Q: The target is a group II intron maturase-specific domain-containing protein from Actinomycetes.

Target sequence: MFTSFMPAISRDALKKIGAQVRSWRLHQRTNQSFADLARKINPVVRGWMNYYGAFYRSALYPLLTRINAYLMRWVRKKYRRLKGRRKAQQAWQGVTERYPRFFAHWTWVNTGPAVW

Starting nanobody, numbered sequentially: EVQLVESGGGLVQPGGSLRLSCAASGFTDGIIYMSWVRQAPGKGLEWIGRIYYSGSTNYNPSLKSLVTISRDNSKNTLYLQMNSLRAEDTATYYCATDVFDIDYFDLMDYWGQGTTVTVSS

The predicted pose of the binder on its target:
Amino acid sequence: MFTSFMPAISRDALKKIGAQVRSWRLHQRTNQSFADLARKINPVVRGWMNYYGAFYRSALYPLLTRINAYLMRWVRKKYRRLKGRRKAQQAWQGVTERYPRFFAHWTWVNTGPAVW
Amino acid sequence: EVQLVESGGGLVQPGGSLRLSCAASGFTDGIIYMSWVRQAPGKGLEWIGRIYYSGSTNYNPSLKSLVTISRDNSKNTLYLQMNSLRAEDTATYYCATDVFDIDYFDLMDYWGQGTTVTVSS
């Protein structure tokens, strides 16, 4: 039985988050380092996780997973050695397991696109 | 830079067991996984398996029941335990790794020189 009142995350809030993620164009920022990308987005993403995380964590998962998809596209675009999906996923697994907090949202979702 | 040195190879009888070691030295902070690969005489490279920093492993399905990969983090040493060895397991066994530059999300390949295992009576 549900015994507490929780305000729903609004459709407008989800749309604003989605639009902001798209506006970052992470996959096109191949002139920046991975650390530059993290520095850019972590404060904003941590804010979303803190504000919505107590009751709406699962509503954020698709948007946070979308960030990982942009990052994987960035990886595959920036580095010739990692252009192949299998090699990129092997590297992704290694990096997320060794550096599980490099991006703020990796504490909740760290799987790249399902490719292996 | 990372240097990898395999050891533990030699002559073993069919049905025997052997544990190979791979010592990593140099700058190891960026190692994200380590792998075992082998090359039988006159054959191509055959991937055996990989162990991630977390301890998670992936194995070649055809070798999965015969091998175990483990790691001693305090010694930066990778191990390959092989059981029930057969003549077709005769090969040079290599340890390999990727070292990751977190700022650029780029990998540098490192390979050892290999250690030879001969399975024969």

All structures and binding effects here are computed predictions, not measurements.

What do F100Y, I102V and D109W in the nanobody's CDR3 do?

A: The design is predicted to bind more weakly, so the starting sequence remains the parent. There, F100 rests on target V95 and Y99, I102 meets target Y99 and F102, and D109 forms a salt bridge with target R81. Tryptophan removes that negative charge, but no reliable complex emerges to show what matters.

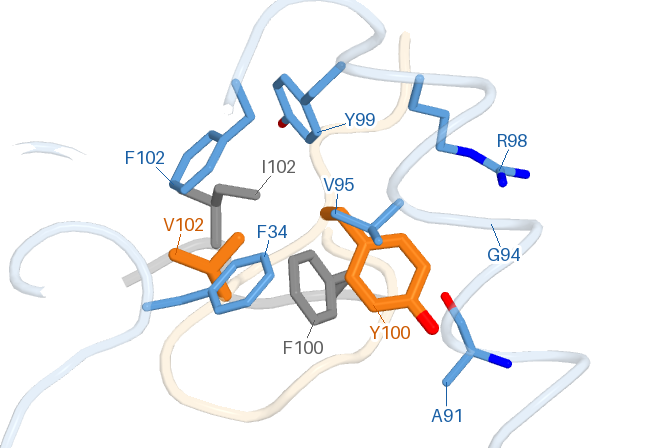
F100Y and I102V, with old side chains gray, new ones orange and target residues, including V95, Y99 and F102, blue. Each close-up shows one of several predicted models, with close polar atoms joined by dashes; the discussion ignores those that don't recur across predictions.

Q: What about D98E, D106N and M108K, also in CDR3?

A: This design is predicted to bind more tightly and becomes the parent. The longer E98 keeps the salt bridges to target R81 and K87. Before and after, positions 106 and 108 only graze target Y79 and R81, respectively, so the contacts don't explain the gain.

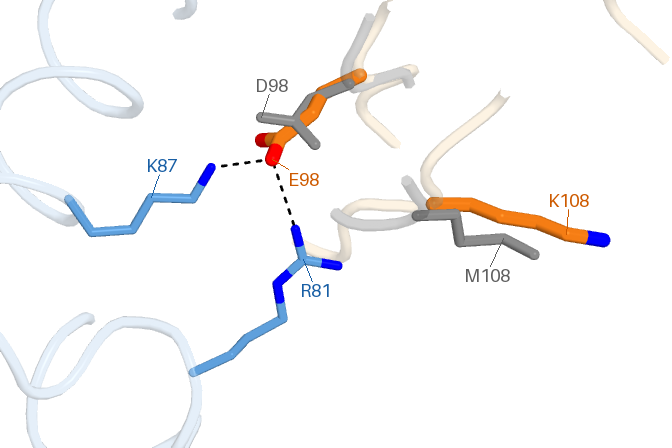
D98E and M108K with target R81 and K87.

Q: And I31Y, Y53R and Y104G, one in each CDR?

A: Predicted binding is far weaker, with no dependable pose. The parent's I31 brushes target R98, Y53 packs and hydrogen-bonds there, and Y104 lies against target S33. An arginine facing target R98 may be repelled, and glycine may loosen CDR3.

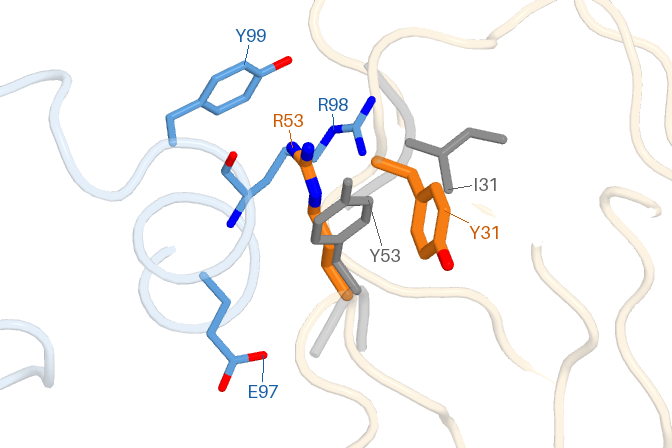
Y53R and I31Y with target E97, R98 and Y99.

Q: How do I32L in CDR1 and Y52S and S54A in CDR2 fare?

A: The design is expected to bind more weakly. L32 still meets target G94, V95 and R98. S52 gives up the ring's packing on target Q93, G94 and E97, though it hydrogen-bonds to E97, as A54 no longer can. New CDR1 hydrogen bonds apparently don't compensate.

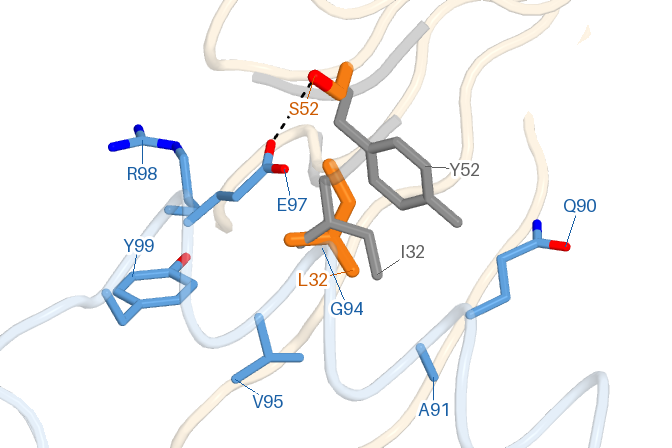
I32L and Y52S with target G94, V95, E97 and R98.

Q: What happens with I31W, I32H and F105K?

A: It is predicted to bind far more weakly, and its placement is uncertain. The parent's F105, in CDR3, nestles among target F34, W74, V75, L82 and V95. Burying a lysine's charge in that hydrophobic patch is probably costly, though the CDR1 mutations may contribute.

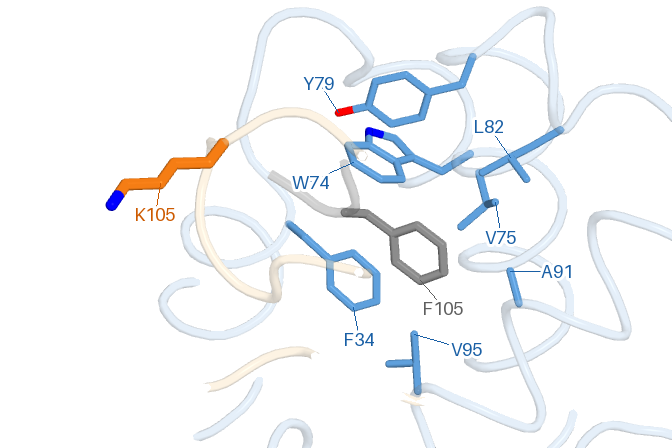
F105K with target F34, W74, V75, L82 and V95.

Q: What about I32L with E98D?

A: Weaker binding is predicted. L32 keeps target G94 and V95 but loses target R98. D98 retains both salt bridges, while D109 loses its bridge to target R81. Either loss could matter.

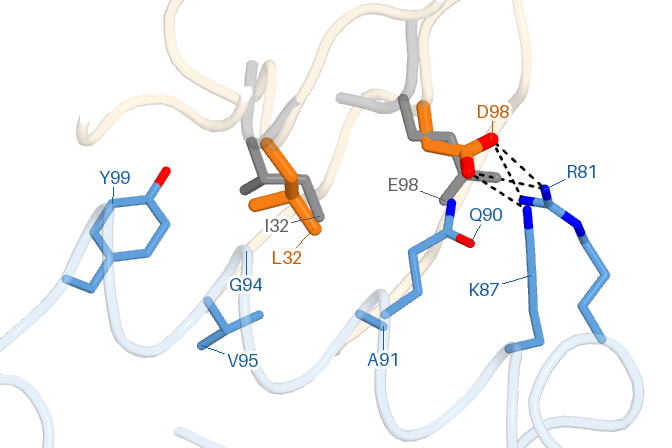
I32L and E98D with target R81, K87, G94 and V95.

Q: And D29T in CDR1 with Y52M?

A: The pair is predicted to bind far more weakly, without a trustworthy pose. In the parent, D29 makes backbone hydrogen bonds to target R98 and Y99, and Y52 covers target Q93, G94 and E97. Flexible methionine may fit that helix surface less well than a flat ring.

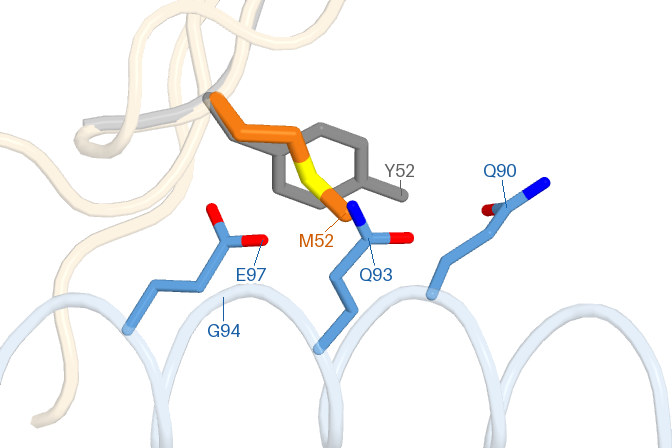
Y52M with target Q93, G94 and E97.

Q: What if I32L and E98D come with F100L?

A: Now the design is predicted to bind more tightly, and all three carry forward. The first two were unfavorable without F100L, so it earns the credit in this background. L100 keeps phenylalanine's contact with target V95 but leaves target Y99, and I31 gains a backbone hydrogen bond to target R98. The smaller hydrophobic side chain may let the loops settle better.

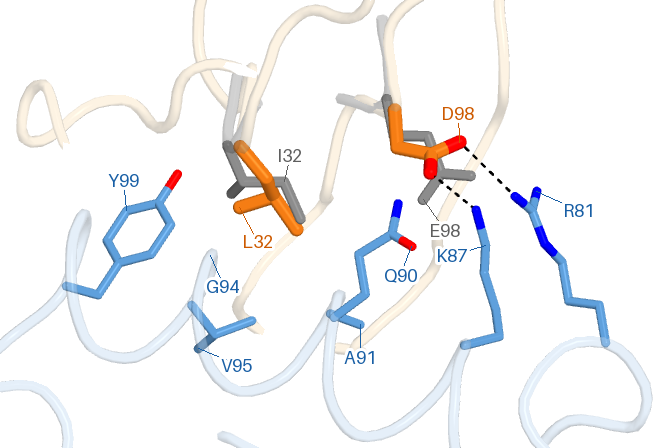
I32L and E98D with target R81, K87, V95 and Y99.

Q: What do L32I and M34S do in CDR1?

A: Predicted binding tightens, making this the parent. Isoleucine regains target R98, and D29 forms a salt bridge with that arginine, although Y33 and R50 lose hydrogen bonds to target Q90. Position 34 has no lasting target contact either way, so any effect from it is probably indirect.

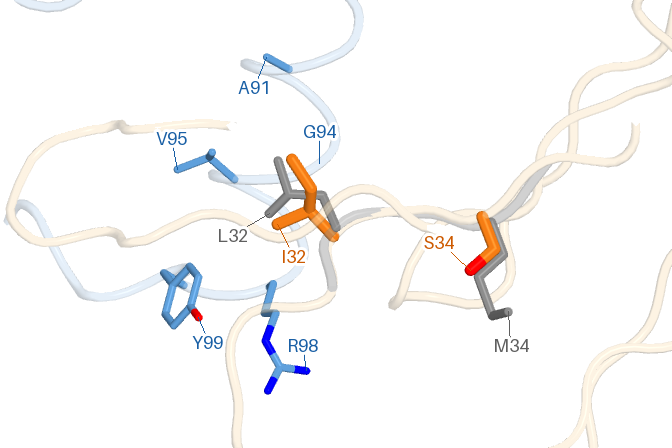
L32I and M34S with target G94, V95 and R98.

Q: How about G30L, I32L and Y104A?

A: This design is expected to bind far more weakly. L30, like glycine, only skims the target. L32 trades target R98 for A91, and A104 keeps the backbone bond to target Y79 but loses target S33. D29's salt bridge and L100's packing also vanish, so several losses may add up.

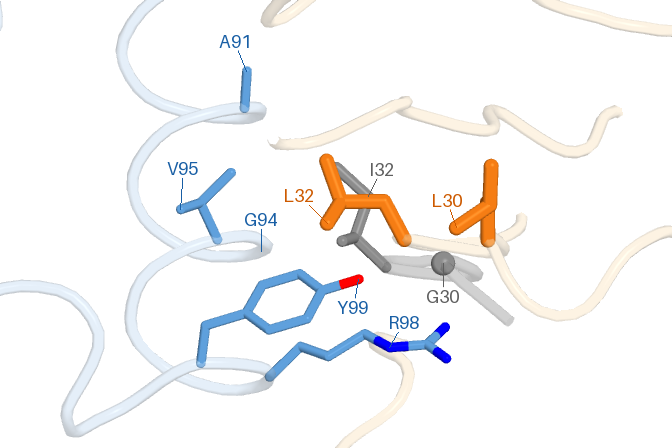
I32L and G30L with target A91, G94, V95 and R98.

Q: And I32W with Y52L?

A: Far weaker binding is predicted, with no clear docking position. The parent's I32 and Y52 both lie against target G94, whose lack of a side chain allows a close approach. Tryptophan may be too bulky there, and leucine cannot make tyrosine's hydrogen bond to target Q93.

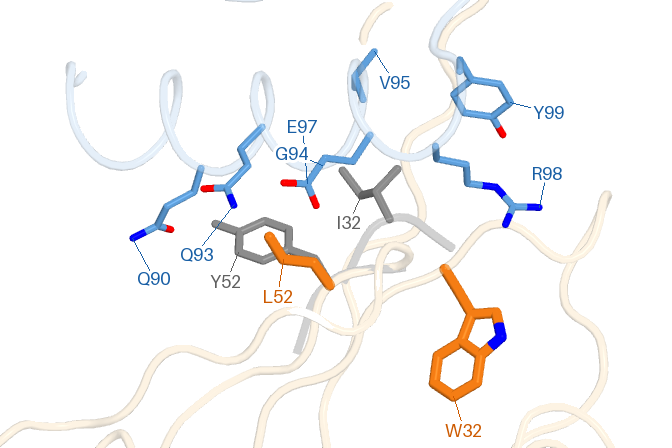
I32W and Y52L with target Q93, G94 and V95.

Q: What comes of I32Y, Y53I and S54P?

A: The design is predicted to bind far more weakly and cannot be placed reliably. Tyrosine may crowd the target helix, isoleucine removes the ring lying on target R98, and proline lacks serine's hydroxyl for bonding to target E97.

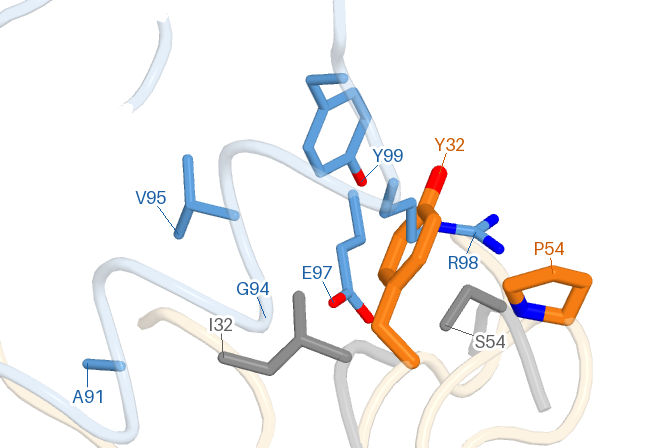
I32Y and S54P with target G94, E97 and R98.

Q: What about I32V, Y104V and L107D?

A: Modelled binding is far weaker, even though D107 in CDR3 swaps a backbone bond to target R81 for a salt bridge. The shorter V32 loses target V95, V104 loses target S33, and D29's bridge to target R98 goes. The new charge pair seems unable to offset this.

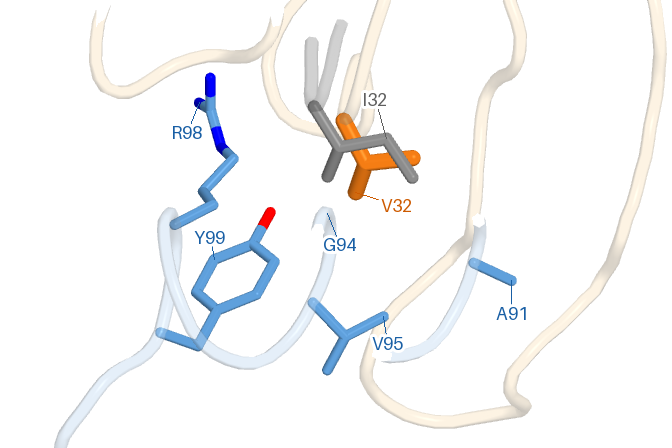
I32V with target G94, V95 and R98.

Q: How do I102V and F105I fare?

A: Together they are predicted to bind far more weakly. V102 loses isoleucine's hold on target F34, Y99 and F102, while I105 leaves the hydrophobic patch and merely brushes target S33 and Y79. D103's backbone bonds to target F34 and A35 also disappear, suggesting that the larger side chains anchor the loop.

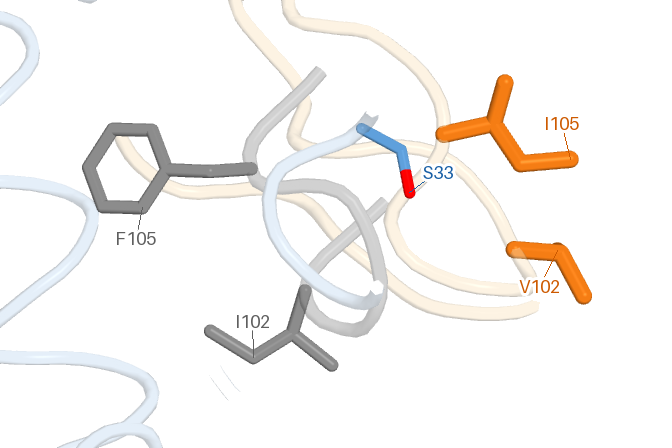
F105I and I102V with target S33.

Q: And Y53M with L100Y?

A: The prediction is far weaker binding, with the pose unresolved. Methionine removes the ring against target R98, and tyrosine puts a larger, more polar group where leucine meets target V95. Both designs containing Y100 fare poorly, but neither isolates it.

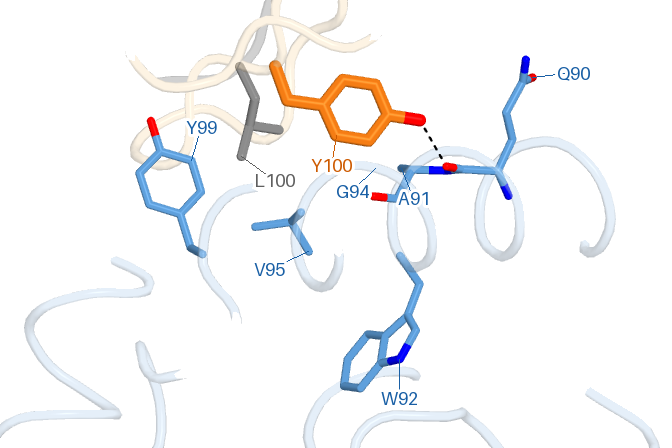
L100Y with target A91, V95 and Y99.

Q: What do Y52L and I102F do?

A: This design is expected to bind far more weakly, and no convincing complex forms. Leucine lacks the ring and hydroxyl that Y52 offers target Q93 and G94. Phenylalanine may overfill isoleucine's place among target F34, Y99 and F102.

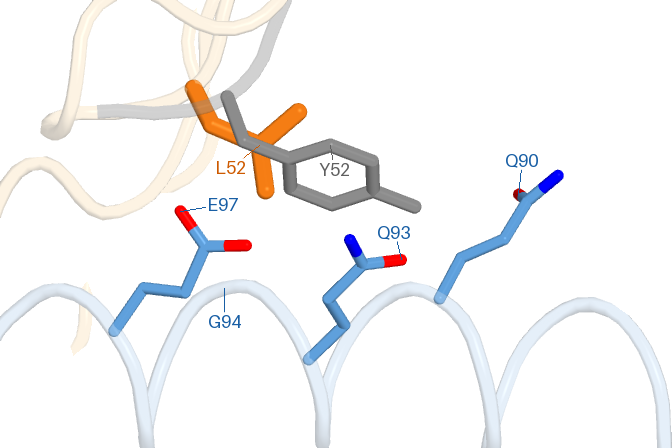
Y52L with target Q93, G94 and E97.

Q: What about Y53Q and S54D?

A: It is predicted to bind far more weakly, with its orientation in doubt. Glutamine gives up the aromatic surface against target R98, and aspartate may repel target E97, serine's hydrogen-bond partner.

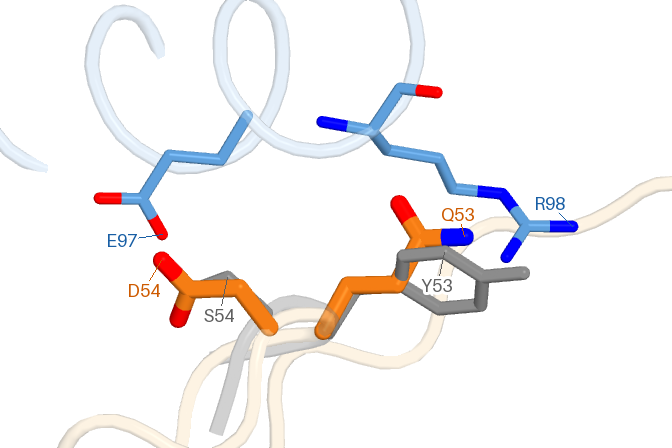
S54D and Y53Q with target E97 and R98.

Q: Which design is best overall?

A: The parent produced by L32I and M34S, which is predicted to bind far more tightly than the start, with a confidently modelled interface. Its net mutations are M34S, F100L, D106N and M108K.

Its sequence: EVQLVESGGGLVQPGGSLRLSCAASGFTDGIIYSSWVRQAPGKGLEWIGRIYYSGSTNYNPSLKSLVTISRDNSKNTLYLQMNSLRAEDTATYYCATDVLDIDYFNLKDYWGQGTTVTVSS

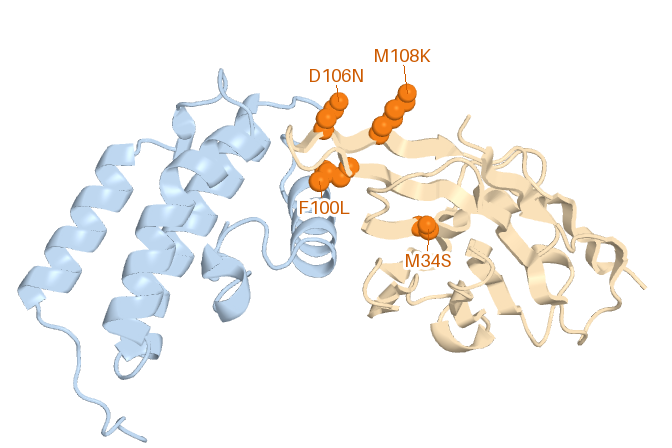
The final complex, with the target pale blue, the binder pale orange and side chains that differ from the start as orange spheres.

Q: What does this target want from a binder?

A: The predictions favor hydrophobic CDR3 side chains of fitting size: F105 in the patch around target F34, W74 and V75, I102 against target Y99 and F102, and leucine over phenylalanine at 100, beside target V95. Backbone hydrogen bonds from D103, Y104 and L107 support that loop.

Along the target helix from Q93 to R98, they favor I32, tyrosines at 52 and 53, and a small hydrogen-bonding S54. Acidic D29, D98 and D109 pair with target R98, K87 and R81, respectively.

They disfavor charging or shrinking 105, bulky rings at 32, removing the tyrosines at 52, 53 or 104, and placing like charges opposite target E97 or R98. Only F100L is isolated by a comparison, so the other preferences are inferred from combined mutations.